Side-chain changes in a minibinder against isoamyl acetate-hydrolyzing esterase

The target was isoamyl acetate-hydrolyzing esterase from Schizosaccharomyces pombe.

Target sequence: MSDSQDKNYISFEKTEIGQIVSEAPAEKYVSFQKKYFNRLTIIGDSITQKGFTPGGYCAELMNFYQRRLRVDVWGFSGYTSRHVLRYLPEIPLEIDSTKLLIVFLGTNDCQLTETGYMCPVDEFKNNLLALTRPFPHSKIIIVSPGICTKDICFKREQEPYVIAASETVNTLNKSKANSAGLINLYEITKSYPTPELLFTDGLHFSSLGYSLLFNEIVATISKAWPELLPNNLPLQFPHWSEILFT

Starting binder sequence: DVNLDLAGFSSEQLGHLRRSLQRSLDILQAHRAKANDGSDGAERRDTAIRLARQALQQIDDADDELAQ

Predicted complex (target, then binder):
């Protein structure tokens, strides 16, 4: 270790804490960290950013997974998949500890402007594949765009992007069987008896819309990967009554 | 009609789904009380309420089975 001559420039590996971590047995330290810090990671746009309102699907998942998975939410109002991918290297994702990845993008991509779609559908599909590539061991839920009951900014053409989300899931499952699931939010919201009540402004979810999405996510996990239900995951840190202070 | 797959859920996890659906039912019932649209709108709201009630009943049935 080139050491005392460079004390003004100490990397993490050479700090006192870095020395302690580097000296721990690799299998024991990695096993402990993965057991207690496994994650559910969510990447999305404004519907995800606002998913912490009362009944919001991010808040409800955090409560549902309390002390079982850390729910790590990356929601960016107004983002297309192109914007997310542009900044992906800057997002401090915990890829190795992510057991479940939820990607809910496309709502902004499918806006049809005077010069074309904000993010063309073939690019959107490629962006979804690129976004999920760093997570080869996670189970992945792709949430398609839902309907809109009013045009906000631009008219949206969701159906090609729903197909692209479905094709992304198919591609992921061809690479690794049973690794991905689709939530076809377009069909779910379209077929709801009172679809106008799912939204506050015709685009963003009301509490009713968020409840619909939360319930569908839980149903998808239960059907496809029951081992990821909270009761089948270890409790993060021991129960208080099991702790020894000797 | 609603057909939930609730196998493998604990009573605590069923509680999370129950609270989510009860919130939805309360919202739908409050909207029905204030609505003055036509009979088609009333029928669609009654359908949404019925589906929420059916889902809540299936959760209660699953929770009762866990108590056995």
């Amino acid at each position: 270790m080139s050491d005392s001559q460079d004390k003004n420039y100490i990397s993490f590996e050479k700090t006192e804490i870095g020395q302690i971590v580097s000296e721990a047995p690799a299998e024991k330290y990695v096993s402990f960290q993965k057991k207690y810090f496994n994650r559910l990671t969510i990447i999305g746009d404004s519907i995800t950013q606002k998913g912490f309102t009362p009944g919001g699907y991010c808040a409800e998942l955090m409560n549902f997974y309390q002390r079982r998975l850390r729910v790590d939410v990356w929601g960016f109002s107004g983002y297309t998949s192109r914007h997310v991918l542009r900044y992906l290297p800057e997002i401090p994702l915990e890829i190795d500890s992510t057991k479940l990845l939820i990607v809910f993008l496309g709502t902004n991509d499918c806006q049809l402007t005077e010069t074309g779609y904000m993010c063309p559908v073939d690019e959107f599909k490629n962006n979804l594949l690129a976004l999920t590539r760093p997570f080869p061991h996670s189970k992945i839920i792709i949430v398609s765009p839902g309907i809109c009951t009013k045009d906000i900014c631009f008219k949206r053409e969701q159906e090609p992007y729903v197909i692209a989300a479905s094709e992304t899931v198919n591609t992921l499952n061809k690479s690794k069987a049973n690794s991905a699931g689709l939530i076809n939010l377009y069909e779910i919201t379209k077929s709801y008896p009172t679809p106008e009540l799912l939204f506050t402004d015709g685009l963003h979810f009301s509490s009713l819309g968020y409840s619909l999405l939360f319930n569908e996510i839980v149903a998808t996990i239960s059907k496809a990967w029951p081992e990821l239900l909270p009761n089948n995951l270890p409790l993060q840190f021991p129960h208080w009554s099991e702790i020894l202070f000797t | 009609d609603v057909n939930l797959d609730l196998a493998g859920f604990s009573s605590e996890q069923l509680g999370h789904l129950r609270r989510s659906l009860q919130r939805s039912l309360d919202i739908l019932q409050a909207h029905r009380a204030k609505a003055n649209d036509g009979s088609d709108g009333a029928e669609r709201r009654d359908t949404a309420i019925r589906l929420a009630r059916q889902a809540l009943q299936q959760i209660d049935d699953a929770d009762d089975e866990l108590a056995q």

All structures and binding effects described here came from computation, and none was measured.

The first design changed G to N at position 8, in a binder loop, and Q to E at position 13, in helix 1. Both old residues had hydrogen-bonded to target N231, and Q13 also lay against target F64 and P230. Predicted binding was greatly reduced. The binder could not be placed reliably, leaving no contacts to explain why, and the starting sequence remained the incumbent.

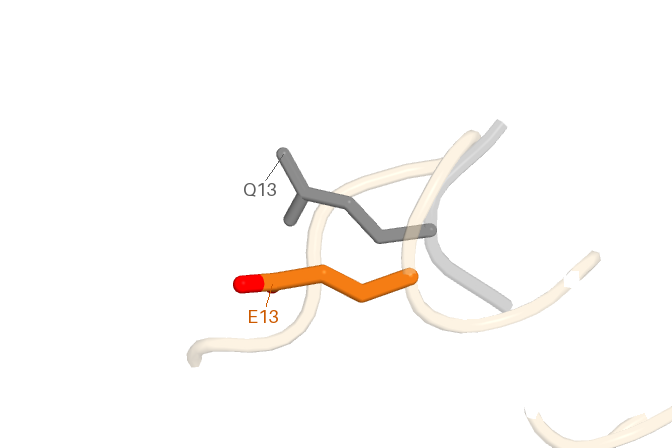
Q to E at position 13, with the old binder overlaid on the new pose, the old side chain gray and the new orange; target residues, otherwise blue, are too distant to appear. Throughout, dashed lines are the polar contacts of just the one model drawn; the text follows the consensus of the predictions, so the two can differ.

Next came L to N at position 21 and A to N at position 48, one in each helix. L21 had grazed target S211 and N215, while A48 rested on target P193. The predicted effect was strongly negative, with no dependable binding geometry. Asparagine is polar and a poor helix former, so either change could have been costly.

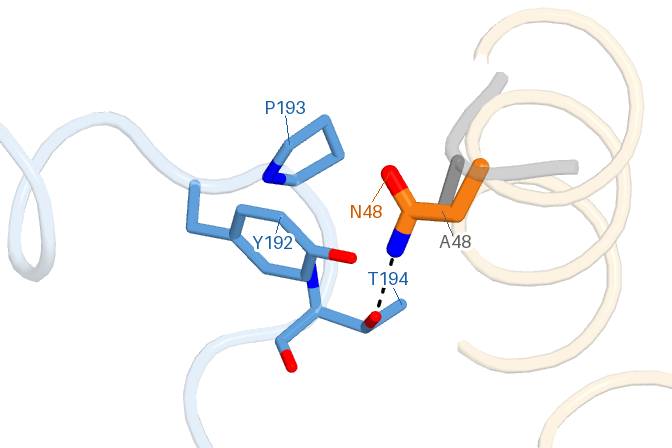
A to N at position 48, with target Y192, P193 and T194.

F to I at position 9 was tried alone, replacing a loop ring nestled among target V218, S222 and L229. Predicted binding was sharply reduced, and the modelled complex became uncertain. Isoleucine is also hydrophobic, which suggested that this patch needed the reach or flat shape of the ring.

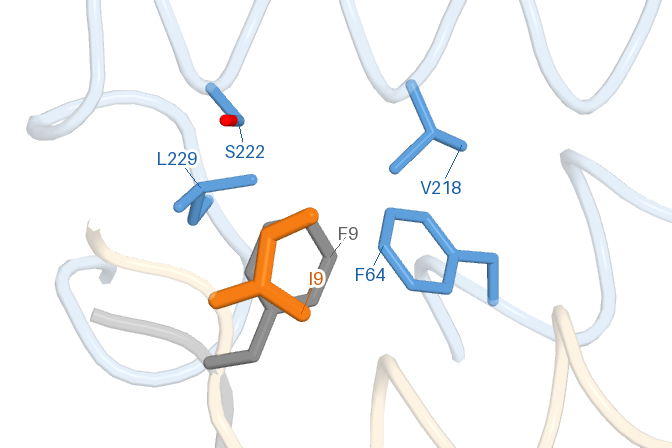
F to I at position 9, with target F64, V218, S222 and L229.

Another design paired G to N at position 8 with T to I at position 47. The glycine backbone had bonded to target N231, and the threonine had touched target P193. The pair had a large negative predicted effect. Without a trustworthy placement of the binder, the cause stayed open.

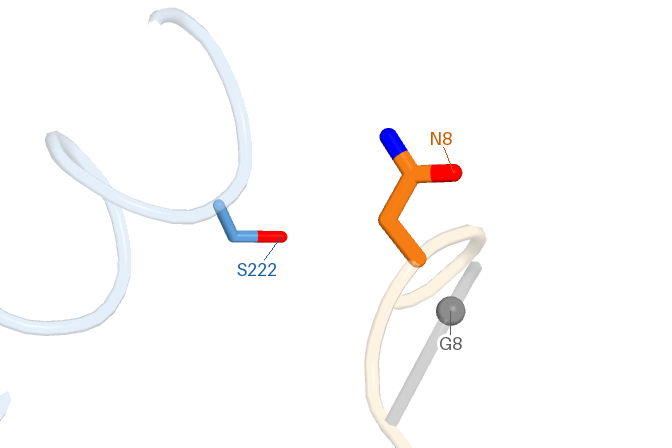
G to N at position 8, with target S222.

F to A at position 9 came with H to M at position 16. F9 had covered target V218, S222 and L229, and H16 had leaned on target N63 and F64. Predicted binding was greatly reduced, and no convincing complex emerged. Loss of the ring was a plausible cause given the isoleucine result, though the methionine may have contributed.

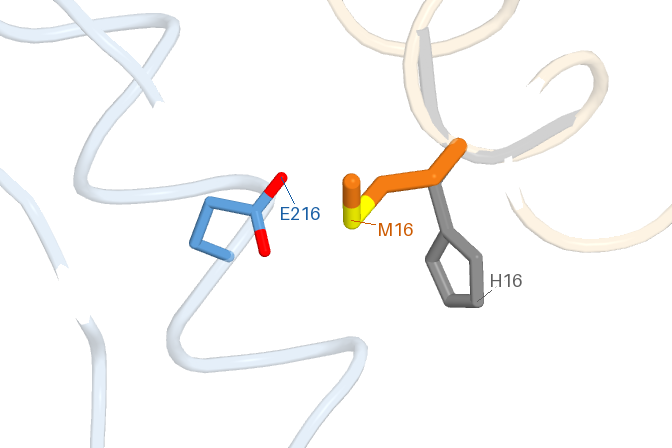
H to M at position 16, with target E216 and the old binder overlaid on the new pose.

L to R at position 17 replaced a helix 1 side chain lying against target N215 and V218. Predicted binding improved, and this design became the incumbent. Arginine kept the V218 contact and hydrogen-bonded to N215, although binder G8 and Q13 lost their bonds to target N231. Its long stem and polar tip probably suited a spot where nonpolar and polar surfaces met.

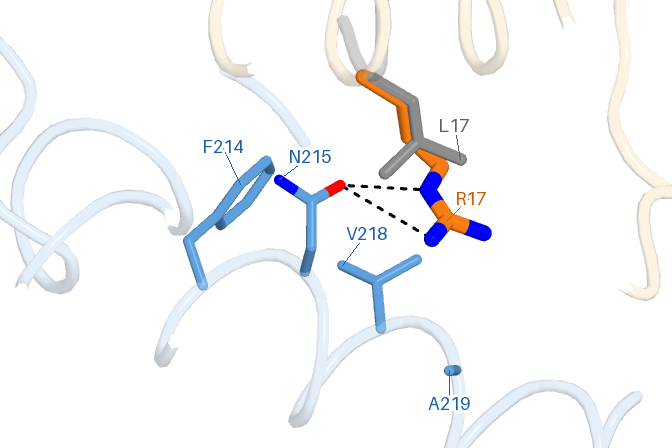
L to R at position 17, with target F214, N215, V218 and A219.

On that background came S to T at position 10 and H to W at position 31. S10 had only brushed target N231, and H31 had rested on target L197. The predicted effect was strongly negative. T10 sat against N231 and W31 reached target T194 as well as L197, but binder I27 and R45 lost contact with target S207 and T194, respectively. The bulky indole may have displaced its neighbours, but it was not tested alone.

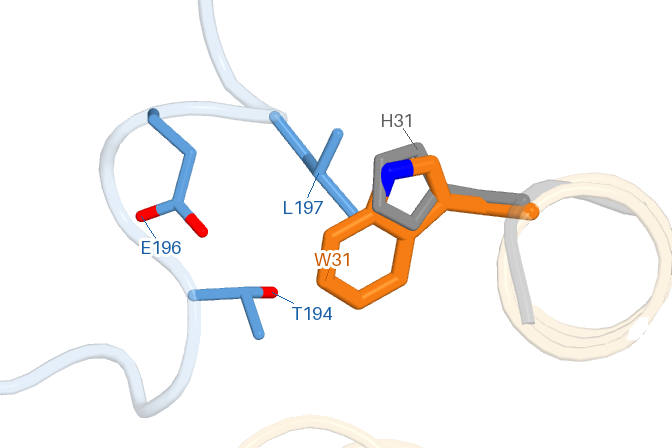
H to W at position 31, with target T194, E196 and L197.

Two helix 2 changes followed, G to M at position 41 and L to Q at position 51. G41 had made no consistent contact, while L51 touched target P193. The predicted effect was positive, and both were carried forward. M41 reached target T194 and L197, and Q51 stayed on P193. Elsewhere, binder F9 gained target F64 and binder R45 left T194. Methionine may have helped by filling space and steadying the helix, though its share could not be separated from glutamine's.

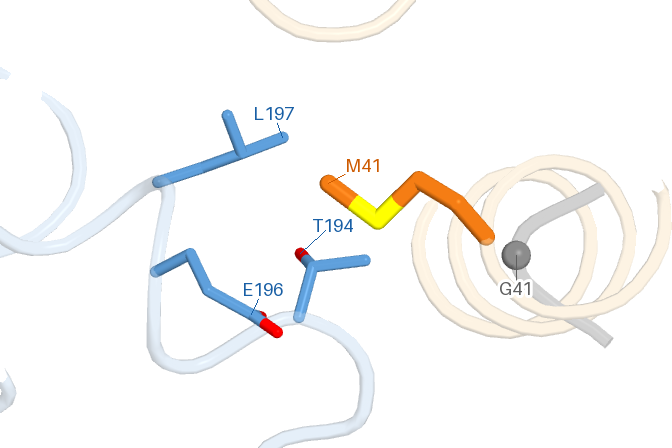
G to M at position 41, with target T194, E196 and L197.

The next design combined F to L at position 9 with L to Y at position 21. F9 had touched target F64, V218, S222 and L229, and L21 had touched target N215. Predicted binding was reduced. Y21 held N215, but L9 kept only S222 and L229, and a salt bridge from binder R19 to target E60 disappeared. New contacts from binder D5 and R17 apparently did not make up for thinner coverage of the hydrophobic patch.

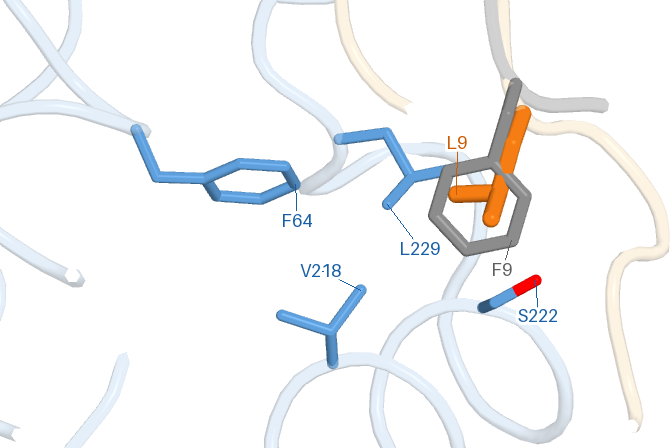
F to L at position 9, with target F64, V218, S222 and L229.

S to Q at position 24 was tried with T to I at position 47. The serine had hydrogen-bonded to target S211, and the threonine had sat on target P193. Predicted binding was essentially unchanged, so the incumbent stayed. Both interactions survived and Q24 added contact with target L208, while binder F9 lost target F64. The new side chains seemed to do much the same jobs as the old.

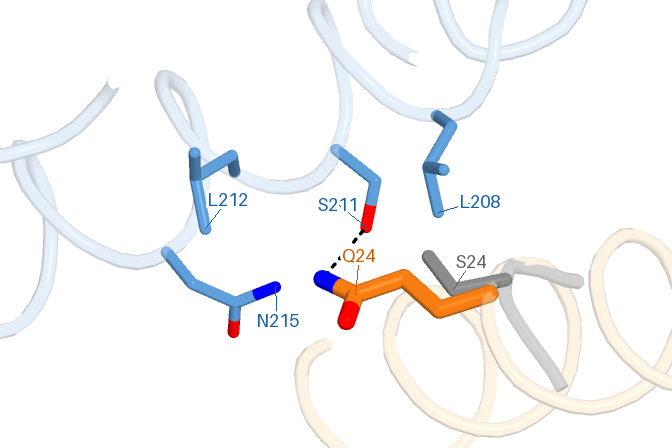
S to Q at position 24, with target L208, S211, L212 and N215.

G to N at position 8 was then combined with L to Y at position 21. In the incumbent, G8 merely skimmed target L229 and L21 lay against target N215. This pair improved predicted binding, and both changes were kept. N8 hydrogen-bonded to the backbone of target S222 and touched target P226, while Y21 stayed on N215. The added loop contacts offered a possible explanation, but asparagine had also appeared in two much poorer designs, so any benefit probably depended on the surrounding sequence.

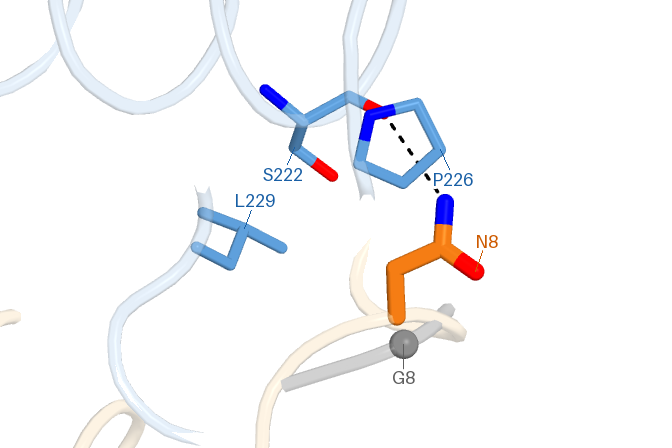
G to N at position 8, with target S222, P226 and L229.

Next were Q to E at position 13 and T to I at position 47. Q13 had contacted target F64 and P230, and T47 target P193. The predicted effect was about neutral, and neither was adopted. Those contacts persisted, and E13 added a hydrogen bond to the backbone of target N231. Binder N8 and E13, the pair from the first design, were thus tolerated in this background.

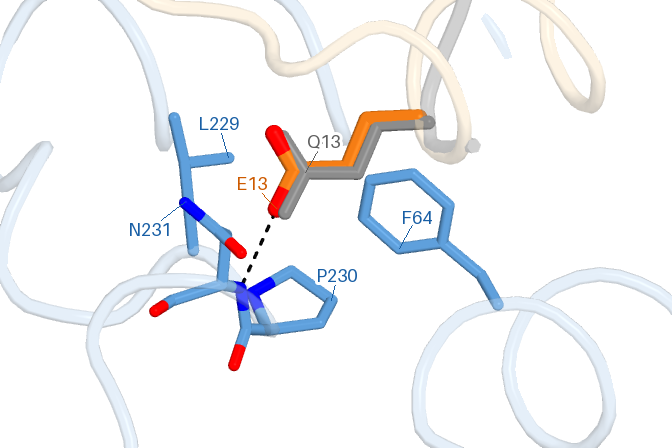
Q to E at position 13, with target F64, L229, P230 and N231.

H to M at position 16 accompanied R to M at position 17. H16 had rested on target N63 and F64, while R17 bonded to target N215 and touched target V218. Predicted binding stayed about level, leaving the incumbent in place. The methionines preserved the packing, but the N215 bond vanished, as did bonds from binder S20 and S24 to target S211. Nonpolar contact may have compensated.

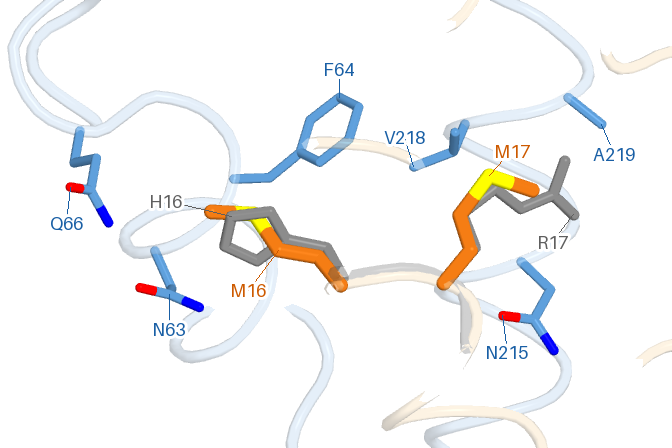
H to M at position 16 and R to M at position 17, with target N63, F64, Q66, N215, V218 and A219.

Another design changed R to I at position 23 and R to K at position 44. R23 had touched target G55 and formed a salt bridge with target E60. R44 had lain on target P193, bonded to its backbone and paired with target E196. Predicted binding was severely reduced, and the binder's position became unreliable. Isoleucine removed a charge, and lysine lacked arginine's broad array of hydrogen-bond donors, so either loss could have mattered.

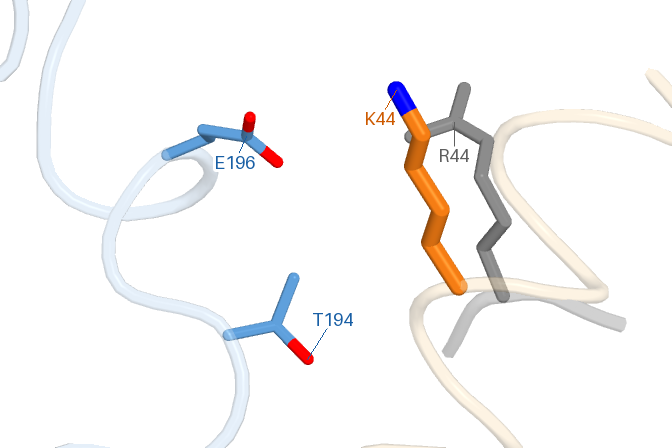
R to K at position 44, with target T194 and E196 and the old binder overlaid on the new pose.

Q to W at position 13 came with R to Y at position 44. Q13 had touched target F64 and P230, and R44 had engaged target P193 and E196. The predicted effect was large and negative. W13 retained its neighbours and added target N231, whereas Y44 touched P193 without the backbone bond or salt bridge. This again pointed toward a need for arginine, although tryptophan's bulk could not be excluded.

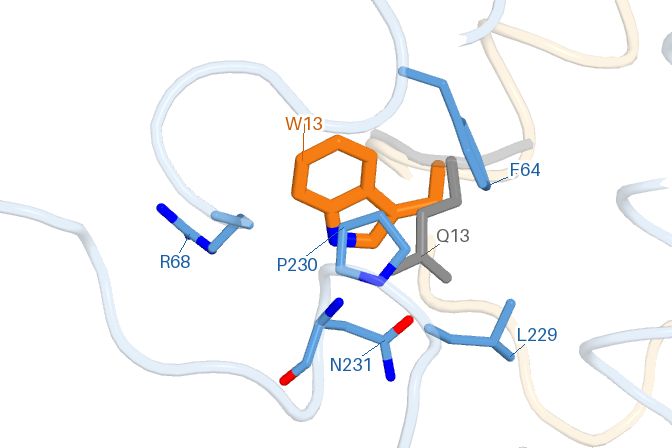
Q to W at position 13, with target F64, R68, L229, P230 and N231.

Q to E at position 13 was next paired with R to L at position 45. Q13 had lain on target F64 and P230, while R45 hardly reached target T194. Predicted binding improved slightly, making this the incumbent. E13 kept its contacts and bonded to the backbone of target N231, and L45 settled against T194, though binder A48 lost target Y192. Since the earlier pairing of E13 with I47 was neutral, leucine may have supplied the gain, but no design isolated it.

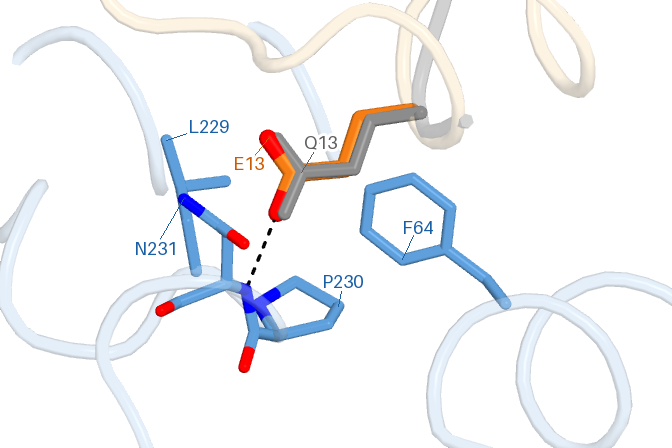
Q to E at position 13, with target F64, L229, P230 and N231.

S to Q at position 24 was then tested alone, replacing the serine bonded to target S211. Predicted binding was effectively unchanged, and serine stayed. Glutamine kept the bond and lay against target L208, while binder Q51 lost target P193. The site appeared to accept either polar side chain.

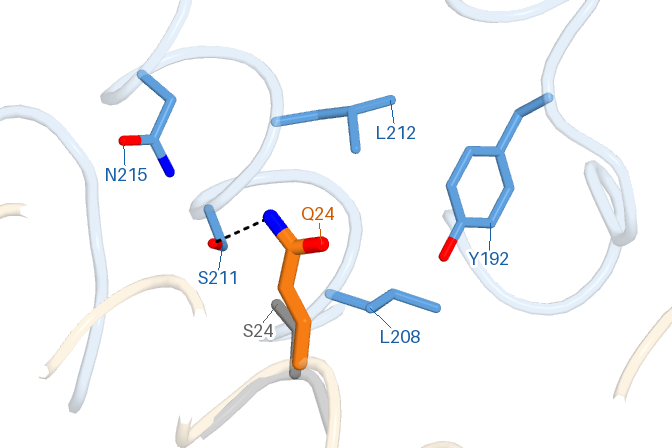
S to Q at position 24, with target Y192, L208, S211, L212 and N215.

D to T at position 5, in the loop, came with R to Q at position 23. D5 had grazed target S222, and R23 at this stage touched only target G55. The predicted effect was negative. T5 contacted target A219, S222 and K223, with a backbone bond to S222, but Q23 had no lasting partner. Losing arginine's reach or charge may have outweighed the loop's gains, even though binder R19 formed a salt bridge with target E60.

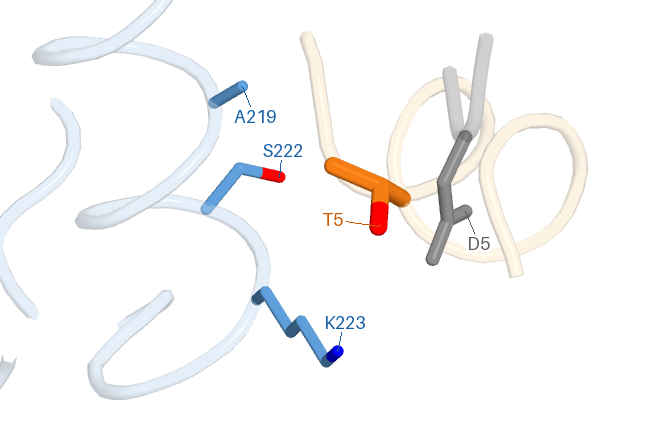
D to T at position 5, with target A219, S222 and K223.

R to Q at position 17 replaced the side chain that bonded to target N215 and touched target V218. Predicted binding hardly moved, and arginine was retained. Glutamine kept only V218, and binder S20 and S24 lost their bonds to target S211. As with methionine, those hydrogen bonds seemed dispensable here, so the N215 bond did not fully explain arginine's earlier advantage over leucine.

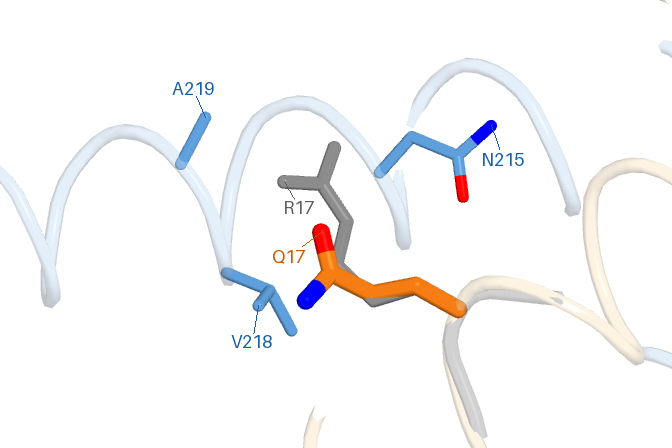
R to Q at position 17, with target N215, V218 and A219.

The best design overall carried N8, E13, R17, Y21, M41, L45 and Q51. Its predicted binding was greatly improved over the start, and its interface was modelled with confidence.

Final binder sequence: DVNLDLANFSSEELGHRRRSYQRSLDILQAHRAKANDGSDMAERLDTAIRQARQALQQIDDADDELAQ

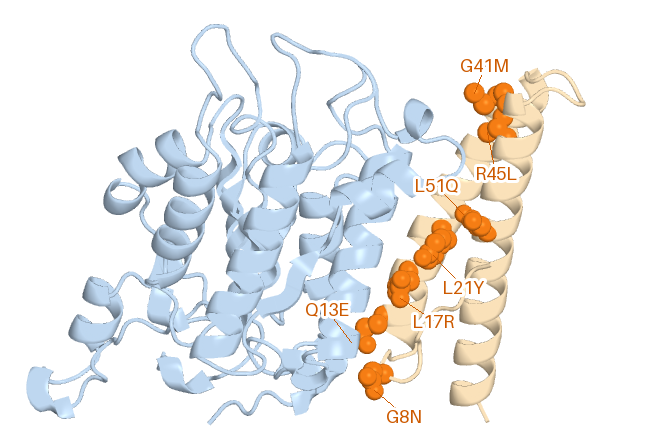
The whole final complex, with the target pale blue, the binder pale orange and side chains that differ from the start as orange spheres.

Taken together, the predictions favored phenylalanine at binder position 9, against target V218, S222 and L229, and arginine at position 44, bonding to target P193 and E196. They also favored keeping arginine at 23, near target G55 and E60, though 23 and 44 were only changed alongside other positions. Position 17 suited a long, flexible side chain over target V218 (R, M or Q), and 24 accepted S or Q beside target S211. Binder S20 bonded to target S211 and N215 but was never varied.

The predictions further favored three binder pairs: N8 with Y21, M41 with Q51, and, slightly, E13 with L45. These put hydrogen-bonding groups near the target backbone at S222 and N231, and nonpolar side chains along target T194 to L197. They argued against smaller aliphatic residues at binder position 9, against replacing R23 or R44, and against the pairs N21 with N48 and T10 with W31.